# Redesigning a minibinder for an F5/8 type C domain

The target is an F5/8 type C domain-containing protein from Hanamia caeni.

Target sequence: MIFFFLISAGAQAQSNNAGKIQIDNFRVSEIQNKINIGWSTNSGQATNYFEVQKSVDGKNFRTIAYVLGPDPAKPGCECFGCFDKKDSKTQISYYRLKHLDFNGGIQFSEIKMFALK

Starting binder sequence: MKLKSVIPLKGSEFPENGIPPYITAEEFSDLVNSPSDIEEFKEPVGKYKIEGYDVYIFKVKNEYYAGLKEDD

Folding the sequences together gives this model.
């Protein structure tokens, strides 16, 4: 019986193809007294949205922003970003990105650290 | 379009090349928890499903808004 091959391979291949995007130039820096978080991707059209996630201990992350995928009807740079507020009481912050595609696929970026000067 | 909640978005500070606005977690919380009576938004410029909500994006002049559609 090829039931397993036919159903599982087809449907799961689409689901298991989650997040084949490449996240480039993921940077976290201070600009004009705000924390600037920026990145780009090779396939913005595969992006539903990103979550920007923040942690103060490097272990427990929370979502601070939802960065929307581009308008599919408009060409443009596949560059993404948001600002975060500085907290003078927090010396070190950790950031990561969570990519959500239109099929429920999820991919995480590496973790970037931001330290107050 | 009739909306049961609408908030303005502050994501316009990012670089020039066509990046749509972002929604802070605080803004999203306000959107889903704070009812609105605004009925005058027309064609949305985008639709996104975020945490089970259908979130519509509007552009009016040079400002962006996020809205939740009224039931019906």
């Amino acid at each position: 019986m090829i039931f397993f091959f036919l159903i599982s391979a087809g449907a799961q291949a689409q689901s298991n193809n989650a997040g084949k995007i490449q996240i480039d130039n993921f940077r976290v820096s201070e600009i004009q007294n705000k924390i600037n978080i920026g990145w780009s991707t090779n396939s913005g059209q595969a992006t539903n949205y990103f979550e920007v996630q923040k942690s103060v201990d490097g272990k427990n992350f929370r979502t601070i922003a939802y960065v929307l995928g581009p308008d599919p009807a408009k060409p443009g740079c596949e560059c993404f970003g948001c600002f975060d507020k500085k907290d003078s009481k927090t010396q070190i912050s950790y950031y990561r990105l969570k990519h959500l595609d239109f099929n429920g696929g999820i991919q995480f970026s590496e973790i970037k650290m931001f330290a107050l000067k | 379009m009739k909306l049961k909640s609408v908030i303005p978005l502050k994501g316009s500070e990012f670089p020039e090349n066509g990046i749509p606005p972002y929604i802070t977690a605080e803004e999203f919380s306000d959107l889903v928890n704070s009812p609105s009576d605004i009925e005058e938004f027309k064609e949305p410029v985008g639709k996104y499903k975020i945490e089970g909500y259908d979130v519509y994006i509007f552009k009016v002049k040079n400002e962006y808004y996020a809205g939740l559609k009224e039931d019906d």

Every structure and binding effect described here is computed, not measured.

## The binder's long loop and first helix

What happens when the binder takes Phe14 to Leu and Ala25 to Glu? Phe14 has no stable partner, while Ala25 rests against target Ile64 and shares a backbone hydrogen bond with it. Computed binding goes down, so the starting design remains the parent sequence. Glu25 keeps that bond and reaches target Thr63, but the binder moves. Its Lys49 gains a backbone bond to target Asn48 as its Tyr48 loses a bond to target Gly69, possibly a poor trade.

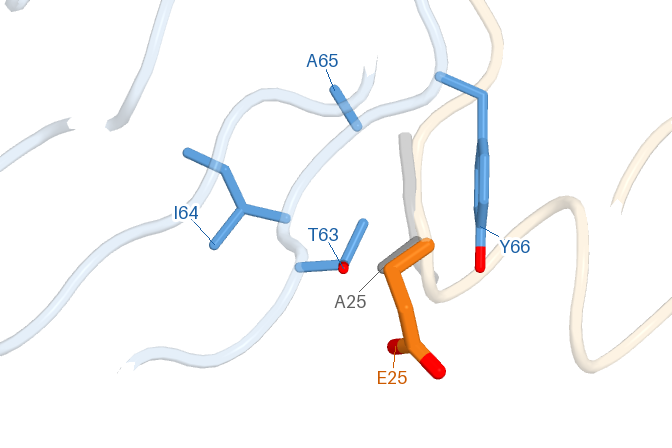
Ala25 to Glu beside target Thr63, Ile64, Ala65 and Tyr66, with the old side chain gray, the new one orange and target residues blue. Only one of the repeated predictions is pictured each time, with dashes for its possible hydrogen bonds; the text goes by what most predictions agree on, which may be fewer bonds.

How about Phe14 to Leu with Pro21 to Gln and Ala25 to His? The added position, Pro21, is a loop residue that only grazes target Leu68. This round lowers computed binding too. Gln21 makes a backbone bond with Leu68 and touches target Pro70 and Asp71, while His25 spreads over target Thr63, Ile64 and Tyr66. Again the binder moves and loses its bond to target Gly69, which may outweigh the additions.

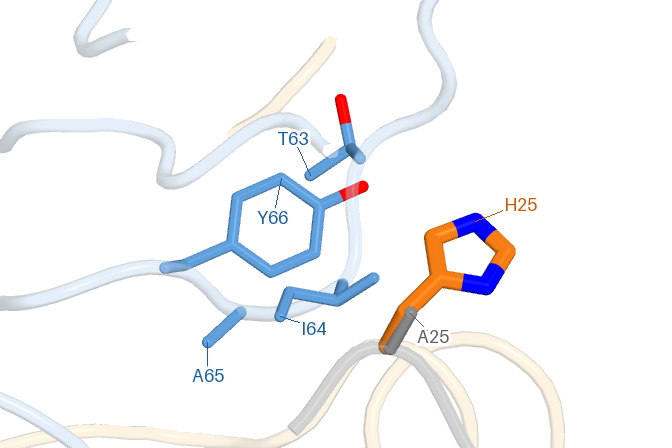
Ala25 to His, with target Thr63 through Tyr66.

Next, what do Phe14 to Ile, Thr24 to Glu and Tyr53 to Lys do? Of the three, only Thr24 reaches the target, brushing Ile64, Ala65 and Tyr66. Computed binding drops. Ile14 finds target Phe83, Glu24 stays marginal and Lys53 stays clear, so the contacts offer little explanation.

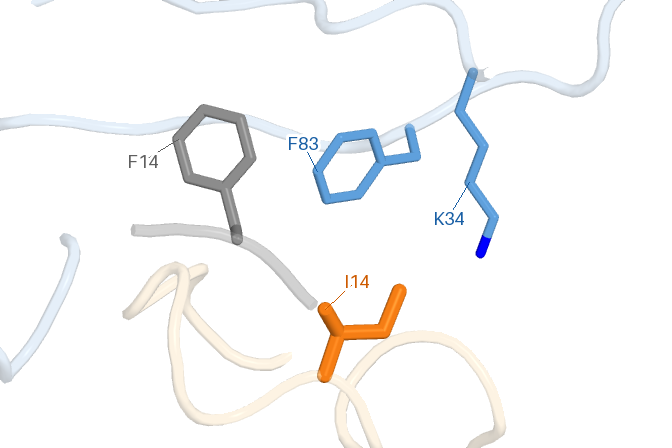
Phe14 to Ile near target Lys34 and Phe83, with the old binder overlaid on the new pose.

## The strand along target Tyr66 to Leu68

What comes of Pro21 to Val and Tyr22 to Val? Pro21 skims target Leu68. Tyr22, in the binder's second strand, lies against target Val67 and Cys82 and hydrogen-bonds to the backbone of target Phe83.

Computed binding goes up, and this becomes the parent sequence. Val21 sits against Leu68 and forms a backbone bond with it, while Val22 keeps the Val67 and Cys82 contacts without the bond to Phe83. Unlike proline, valine has a backbone NH to donate, and its branched side chain suits strands. The pair probably improves strand pairing with the target, though Gln21 made the same bond in a losing round, so that bond alone guarantees nothing.

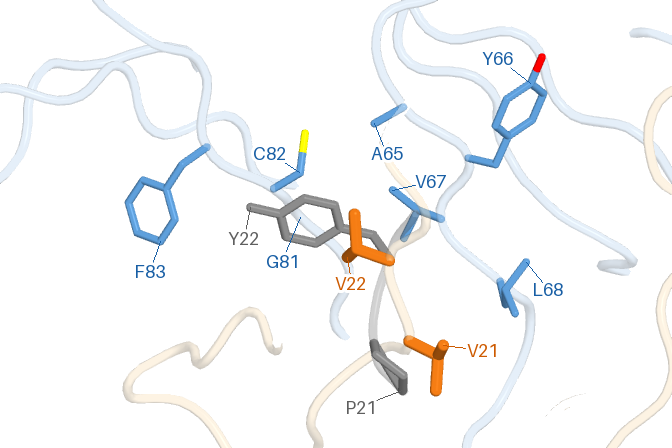
Pro21 to Val and Tyr22 to Val, with target Ala65 through Leu68 and Gly81 through Phe83.

How does the new parent respond to Pro20 to Met, Val21 to Arg and Ile50 to Arg? Here Pro20 touches target Val67 and Phe80, Val21 pairs with target Leu68, and Ile50, in the fourth strand, leans on target Tyr49 and Tyr66. Computed binding falls sharply, and no reliable complex is predicted. Putting long, charged side chains on these greasy surfaces is a plausible cause, but no single change can be blamed.

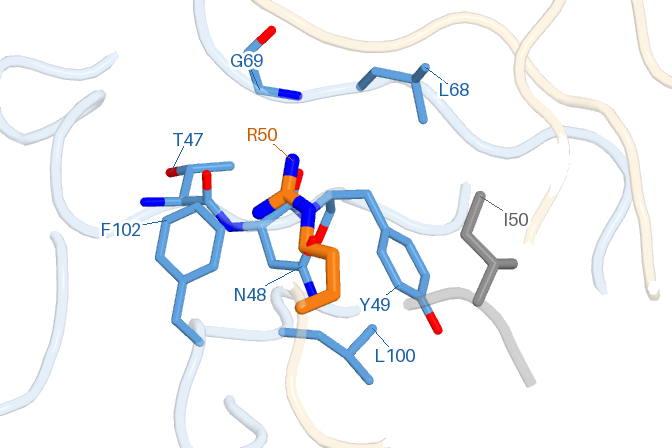
Ile50 to Arg near target Asn48, Tyr49 and Leu68, with the variant overlaid on the earlier pose.

Do Glu16 to Gln, Val21 to Ile and Ile23 to Val make a difference? Glu16 has no lasting contact, while Val21 and Ile23 make backbone bonds with target Leu68 and Tyr66 respectively. Computed binding holds about level, and the parent stays. Both bonds survive and Gln16 remains free, suggesting that either branched hydrophobic residue can serve at 21 and 23.

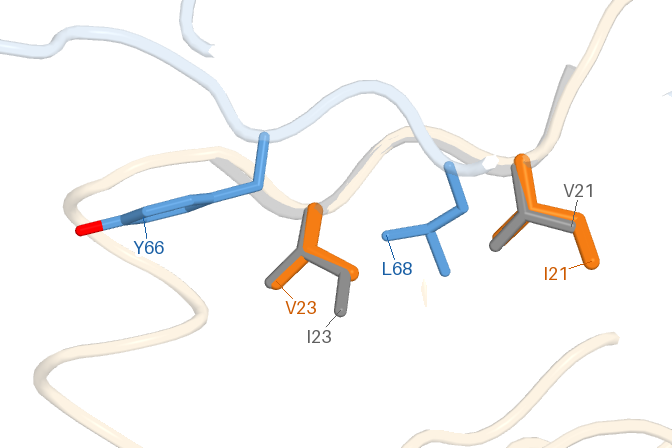
Val21 to Ile and Ile23 to Val beside target Tyr66 and Leu68.

## Around target Ile64, Tyr66 and Cys82

What follows from Ala25 to Gln and Ser29 to Asp, both in the first helix? Ala25 holds target Ile64, and Ser29 has no regular partner. Down goes computed binding. Gln25 keeps Ile64 and hydrogen-bonds to target Tyr66, while Asp29 stays clear. However, binder Glu51 loses its own bond to Tyr66, and binder Pro20 leaves target Phe80. The new bond seems only to replace an old one, and the cause of the decline is uncertain.

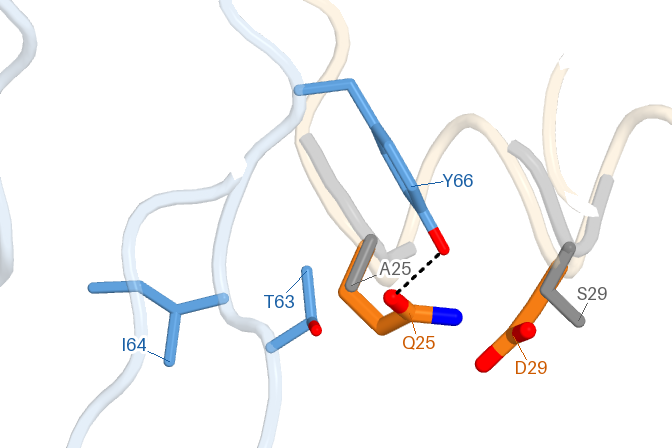
Ala25 to Gln and Ser29 to Asp, with target Thr63, Ile64 and Tyr66.

Where do Ser12 to Ile, Phe14 to Met and Ile57 to Val lead? Ser12 brushes target Gly81 and Cys82, Phe14 lies over target Phe80 and Gly81 in this parent, and Ile57, in the fifth strand, meets target Leu68. The result is a large fall in computed binding. Ile12 and Met14 both reach Cys82, but Met14 gives up Phe80, and the shorter Val57 hardly reaches Leu68. Loosening those hydrophobic contacts may cost more than the new ones return.

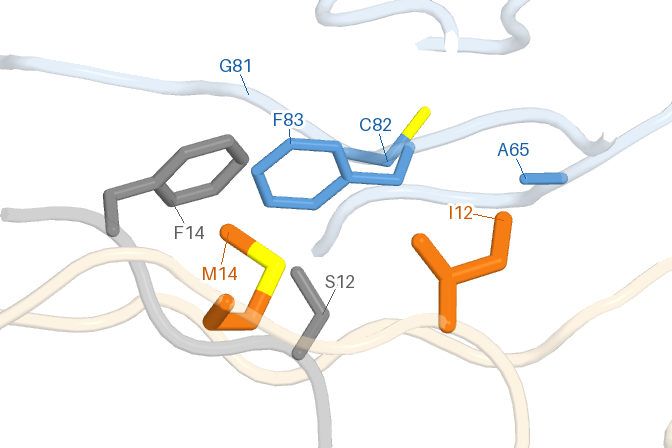
Ser12 to Ile and Phe14 to Met near target Ala65 and Gly81 through Phe83, with the old binder overlaid on the new pose.

What about Ala25 to Val with Glu51 to Ala? Ala25 sits at target Ile64. The binder's Glu51, in a loop, touches and hydrogen-bonds to target Tyr66, but also lies near the target's own Glu51, a like charge. Computed binding is essentially unchanged, so neither change is kept. Val25 does what alanine did, and Ala51 trades Tyr66 for a backbone bond to target Tyr49. Relief from charge repulsion may offset the lost contact.

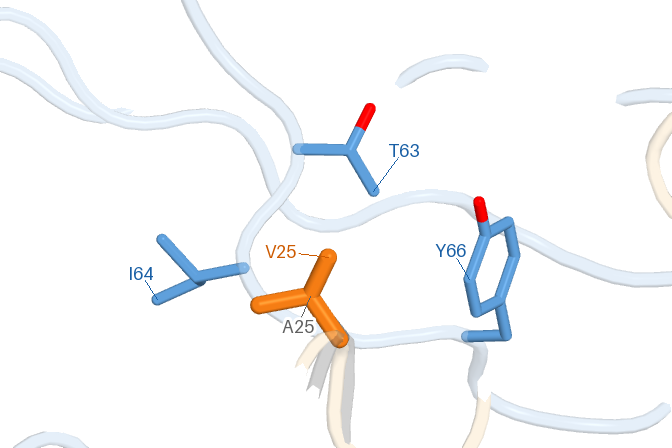
Ala25 to Val beside target Thr63, Ile64 and Tyr66.

And if the changes are Phe14 to Leu, Ala25 to Pro and Glu51 to Ser? The old residues engage the target at Phe80 and Gly81, at Ile64, and at Tyr66, respectively. Computed binding goes down steeply. Leu14 loses touch with the target, and Ser51 bonds to target Tyr49 as Ala51 did. Pro25 still touches Ile64, but the backbone bond is gone. Proline has no NH to donate, making it a likely contributor.

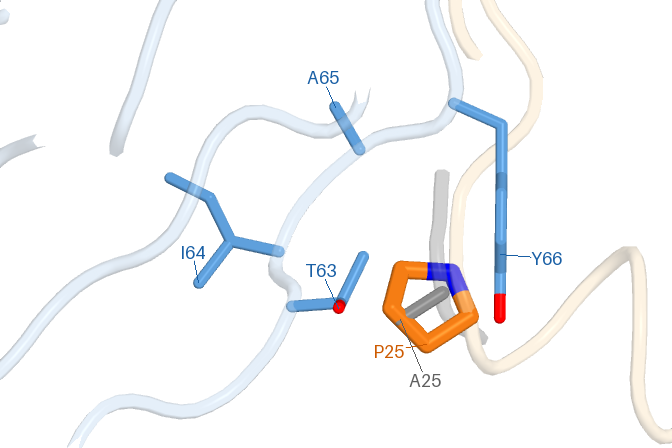
Ala25 to Pro, with target Thr63 through Tyr66.

## The loops and the target's tyrosine patch

How does the long loop take Phe14 to Ile, Glu16 to Pro and Ile19 to Arg? Phe14 covers target Phe80 and Gly81, while the other two have no settled contact in this parent. Computed binding hardly moves, and the parent is retained. Ile14 lets go of the target, Pro16 stays away and Arg19 just grazes target Cys79. The Phe14 contact is apparently dispensable, at least in this combination.

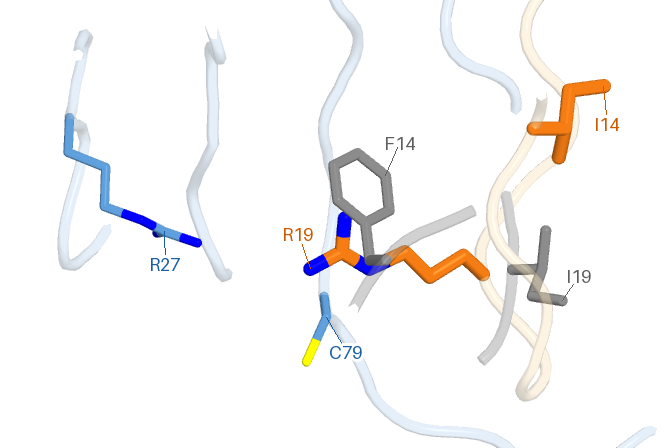
Phe14 to Ile and Ile19 to Arg, with target Arg27 and Cys79 and the old binder overlaid on the new pose.

What is the effect of Ile23 to Pro, Glu51 to Pro and Ile57 to Val? Ile23 pairs with the backbone of target Tyr66, the binder's Glu51 bonds to that same residue, and Ile57 touches target Leu68. Computed binding plunges, leaving no trustworthy model of the complex. Proline at 23 probably disrupts the strand pairing that valine preserved, although the other two changes may share the blame.

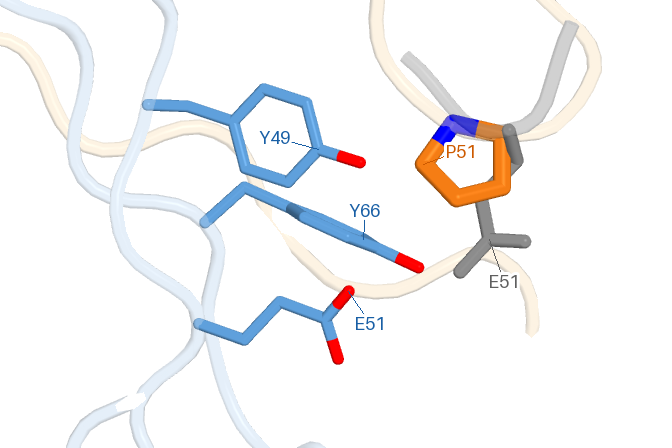
The binder's Glu51 to Pro beside target Tyr49, Glu51 and Tyr66.

How do Gly18 to Ala, Thr24 to Ile and Ile50 to Lys fare? Gly18 lightly touches target Lys74, Thr24 skims target Ile64 and Ala65, and Ile50 rests on target Tyr49 and Tyr66. Computed binding goes far down, again without a dependable structure. Both rounds that put a positive charge at 50 end this way, hinting that the tyrosines prefer a hydrophobic partner, though neither tests it alone.

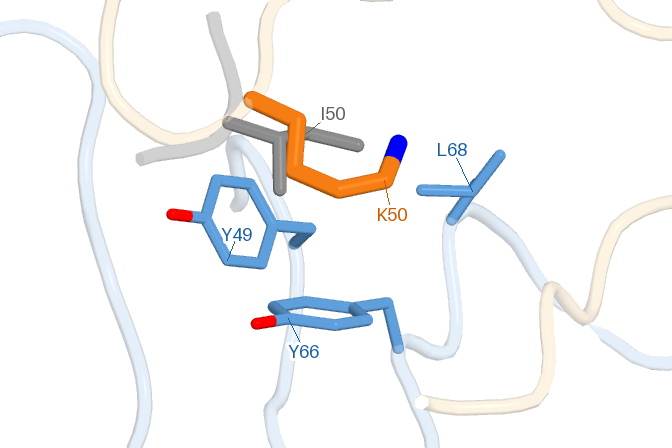
Ile50 to Lys, with target Tyr49, Tyr66 and Leu68.

What do Phe14 to Leu, Pro20 to Lys and Glu51 to Asp bring? Phe14 and Pro20 share target Phe80, Pro20 also meets target Val67, and the binder's Glu51 bonds to target Tyr66. They bring computed binding down. The binder repositions, with Leu14 detached and Lys20 turned toward target Asp71. Asp51 keeps both the hydrogen bond and the unfavorable charge pairing. Uncovering the Val67 and Phe80 patch is a likely cost.

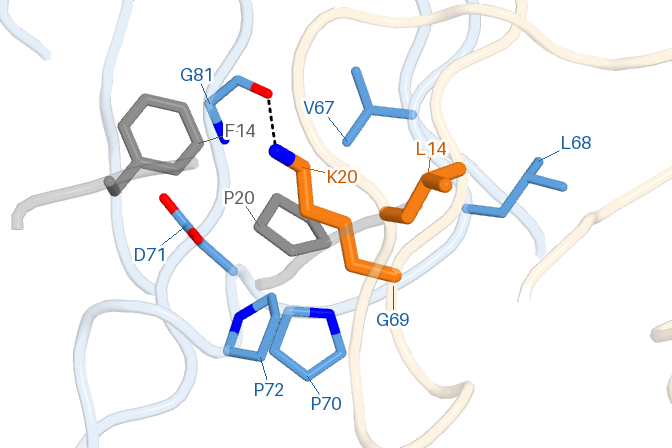
Pro20 to Lys and Phe14 to Leu, with target Val67 through Pro72 and Gly81.

## The fourth strand and the rim of the interface

What happens with Ser29 to Asp, Lys42 to Asp and Lys49 to Pro? The first two have no consistent target contact, and Lys49, in the fourth strand, brushes target Asn48 and Tyr49.

Computed binding rises, and all three changes enter the parent sequence. Pro49 settles against Asn48 and makes a backbone hydrogen bond to it, presumably through its carbonyl oxygen. Its ring may hold the backbone in a suitable shape. Neither aspartate touches the target, but the round also makes the binder more negative, so proline cannot take sole credit.

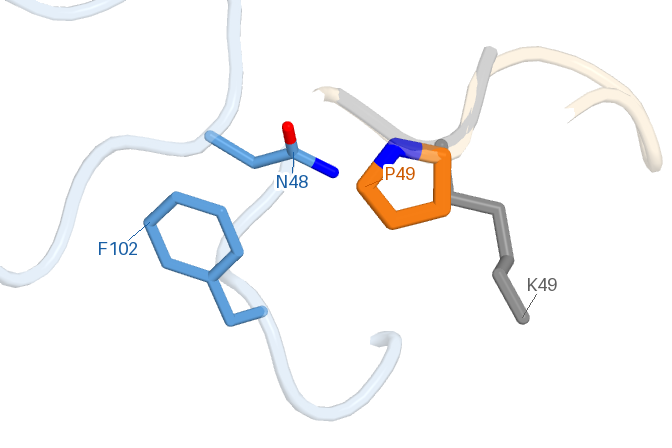
Lys49 to Pro beside target Asn48 and Phe102.

How does this parent handle Pro8 to Lys, Phe14 to Tyr and Ala25 to Gln? Pro8, in the first strand, is off the interface, Phe14 now touches target Gly38, Phe80 and Gly81, and Ala25 holds target Ile64. Computed binding declines. Lys8 makes no contact, Tyr14 moves to target Phe83, and Gln25 adds target Thr63 and a bond to target Tyr66. Binder Pro20 slips off target Val67, so a disturbed loop may be responsible.

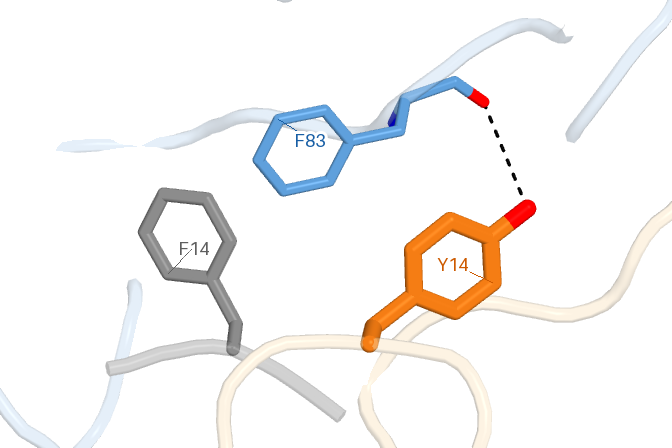
Phe14 to Tyr near target Phe83, with the old binder overlaid on the new pose.

What results from Asn17 to His, Val22 to Glu and Tyr48 to Lys? Asn17 skims target Cys77 and Cys79, and Val22 nestles against target Val67 and Cys82. Tyr48 covers target Leu68 and Gly69 and bonds to the Gly69 backbone.

Computed binding goes down by a wide margin. His17 loses contact, Glu22 moves to target Ala65, and Lys48 bonds to the backbone of target Asn48 and Leu68 instead. The whole binder slides, bringing its loop toward target Pro72 and pulling its Pro20 off target Val67 and Phe80. Charged side chains probably suit these largely nonpolar sites poorly.

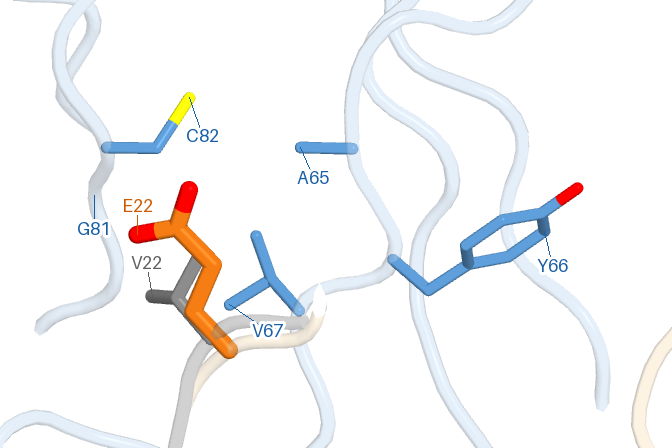
Val22 to Glu, with target Ala65 through Val67, Gly81 and Cys82.

What if Ala25 to Gln comes with Val45 to Ile? Ala25 is at target Ile64, and Val45, in the fourth strand, only grazes target Asp71. Computed binding stays about the same, and the parent stands. Ile45 makes no lasting contact. Gln25 bonds to target Tyr66 as the binder's Glu51 stops doing so, apparently an even exchange.

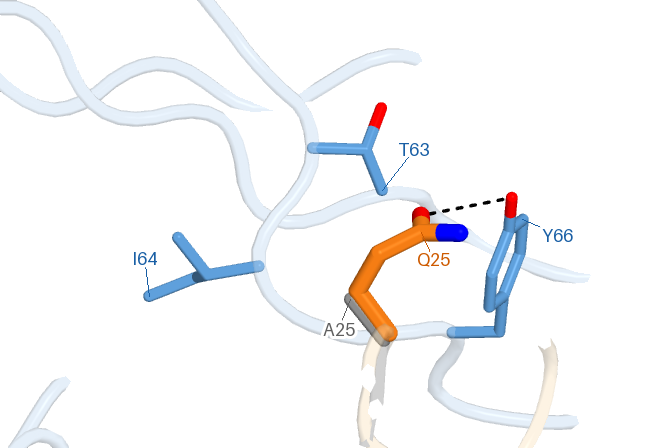
Ala25 to Gln beside target Thr63, Ile64 and Tyr66.

And what do Phe14 to Tyr and Ala25 to Gln do on their own? They replace the ring over target Gly38, Phe80 and Gly81 and the methyl group by target Ile64. There is no real change in computed binding, so they are not adopted. Tyr14 only skims target Gly81 and Phe83, and Gln25 again takes over the bond to target Tyr66. The same pair lowered computed binding when Pro8 to Lys came along, which implicates that change, perhaps through the binder's own fold.

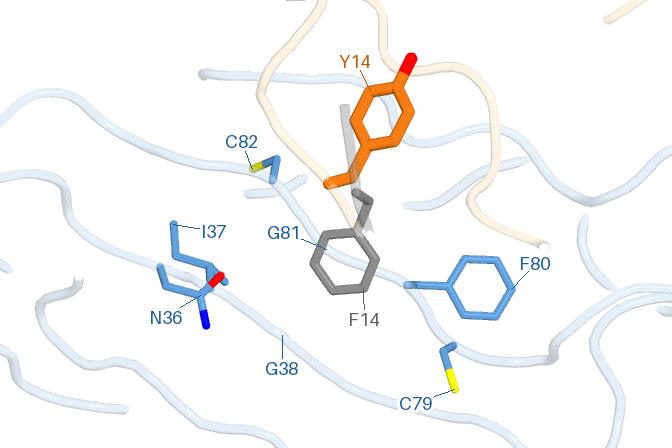
Phe14 to Tyr, with target Asn36 through Gly38 and Cys79 through Cys82.

## The whole interface

The best design carries Pro21 to Val, Tyr22 to Val, Ser29 to Asp, Lys42 to Asp and Lys49 to Pro. Its computed binding is far above that of the starting design, and its interface is predicted with confidence.

Final binder sequence: MKLKSVIPLKGSEFPENGIPVVITAEEFDDLVNSPSDIEEFDEPVGKYPIEGYDVYIFKVKNEYYAGLKEDD

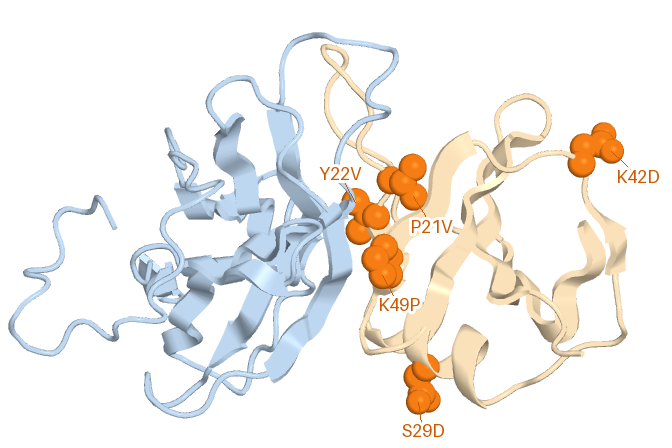
The final complex, with the target pale blue, the binder pale orange and side chains that differ from the start as orange spheres.

The predictions favor a binder that pairs its backbone with the target's strand, using binder positions 21, 23 and 25 against target Leu68, Tyr66 and Ile64. Valine or isoleucine suits 21 and 23, and alanine is enough at 25, where larger residues bring no predicted gain. Proline is best avoided at all three.

Around that pairing, the models favor hydrophobic cover: binder Pro20 and Val22 over target Val67, Phe80 and Cys82, binder Tyr48 and Ile57 at target Leu68, and binder Phe28 and Ile50 at target Tyr66. Binder Pro49 fits beside target Asn48. Positions 14 and 51 are more negotiable, although no round that changes them improves computed binding.

Most changes were tested in groups, so the warnings are inferences. The predictions argue against charges at binder positions 20, 22, 48 and 50, against lysine in place of binder Pro8, and against new peripheral contacts that come at the expense of the central hydrophobic ones.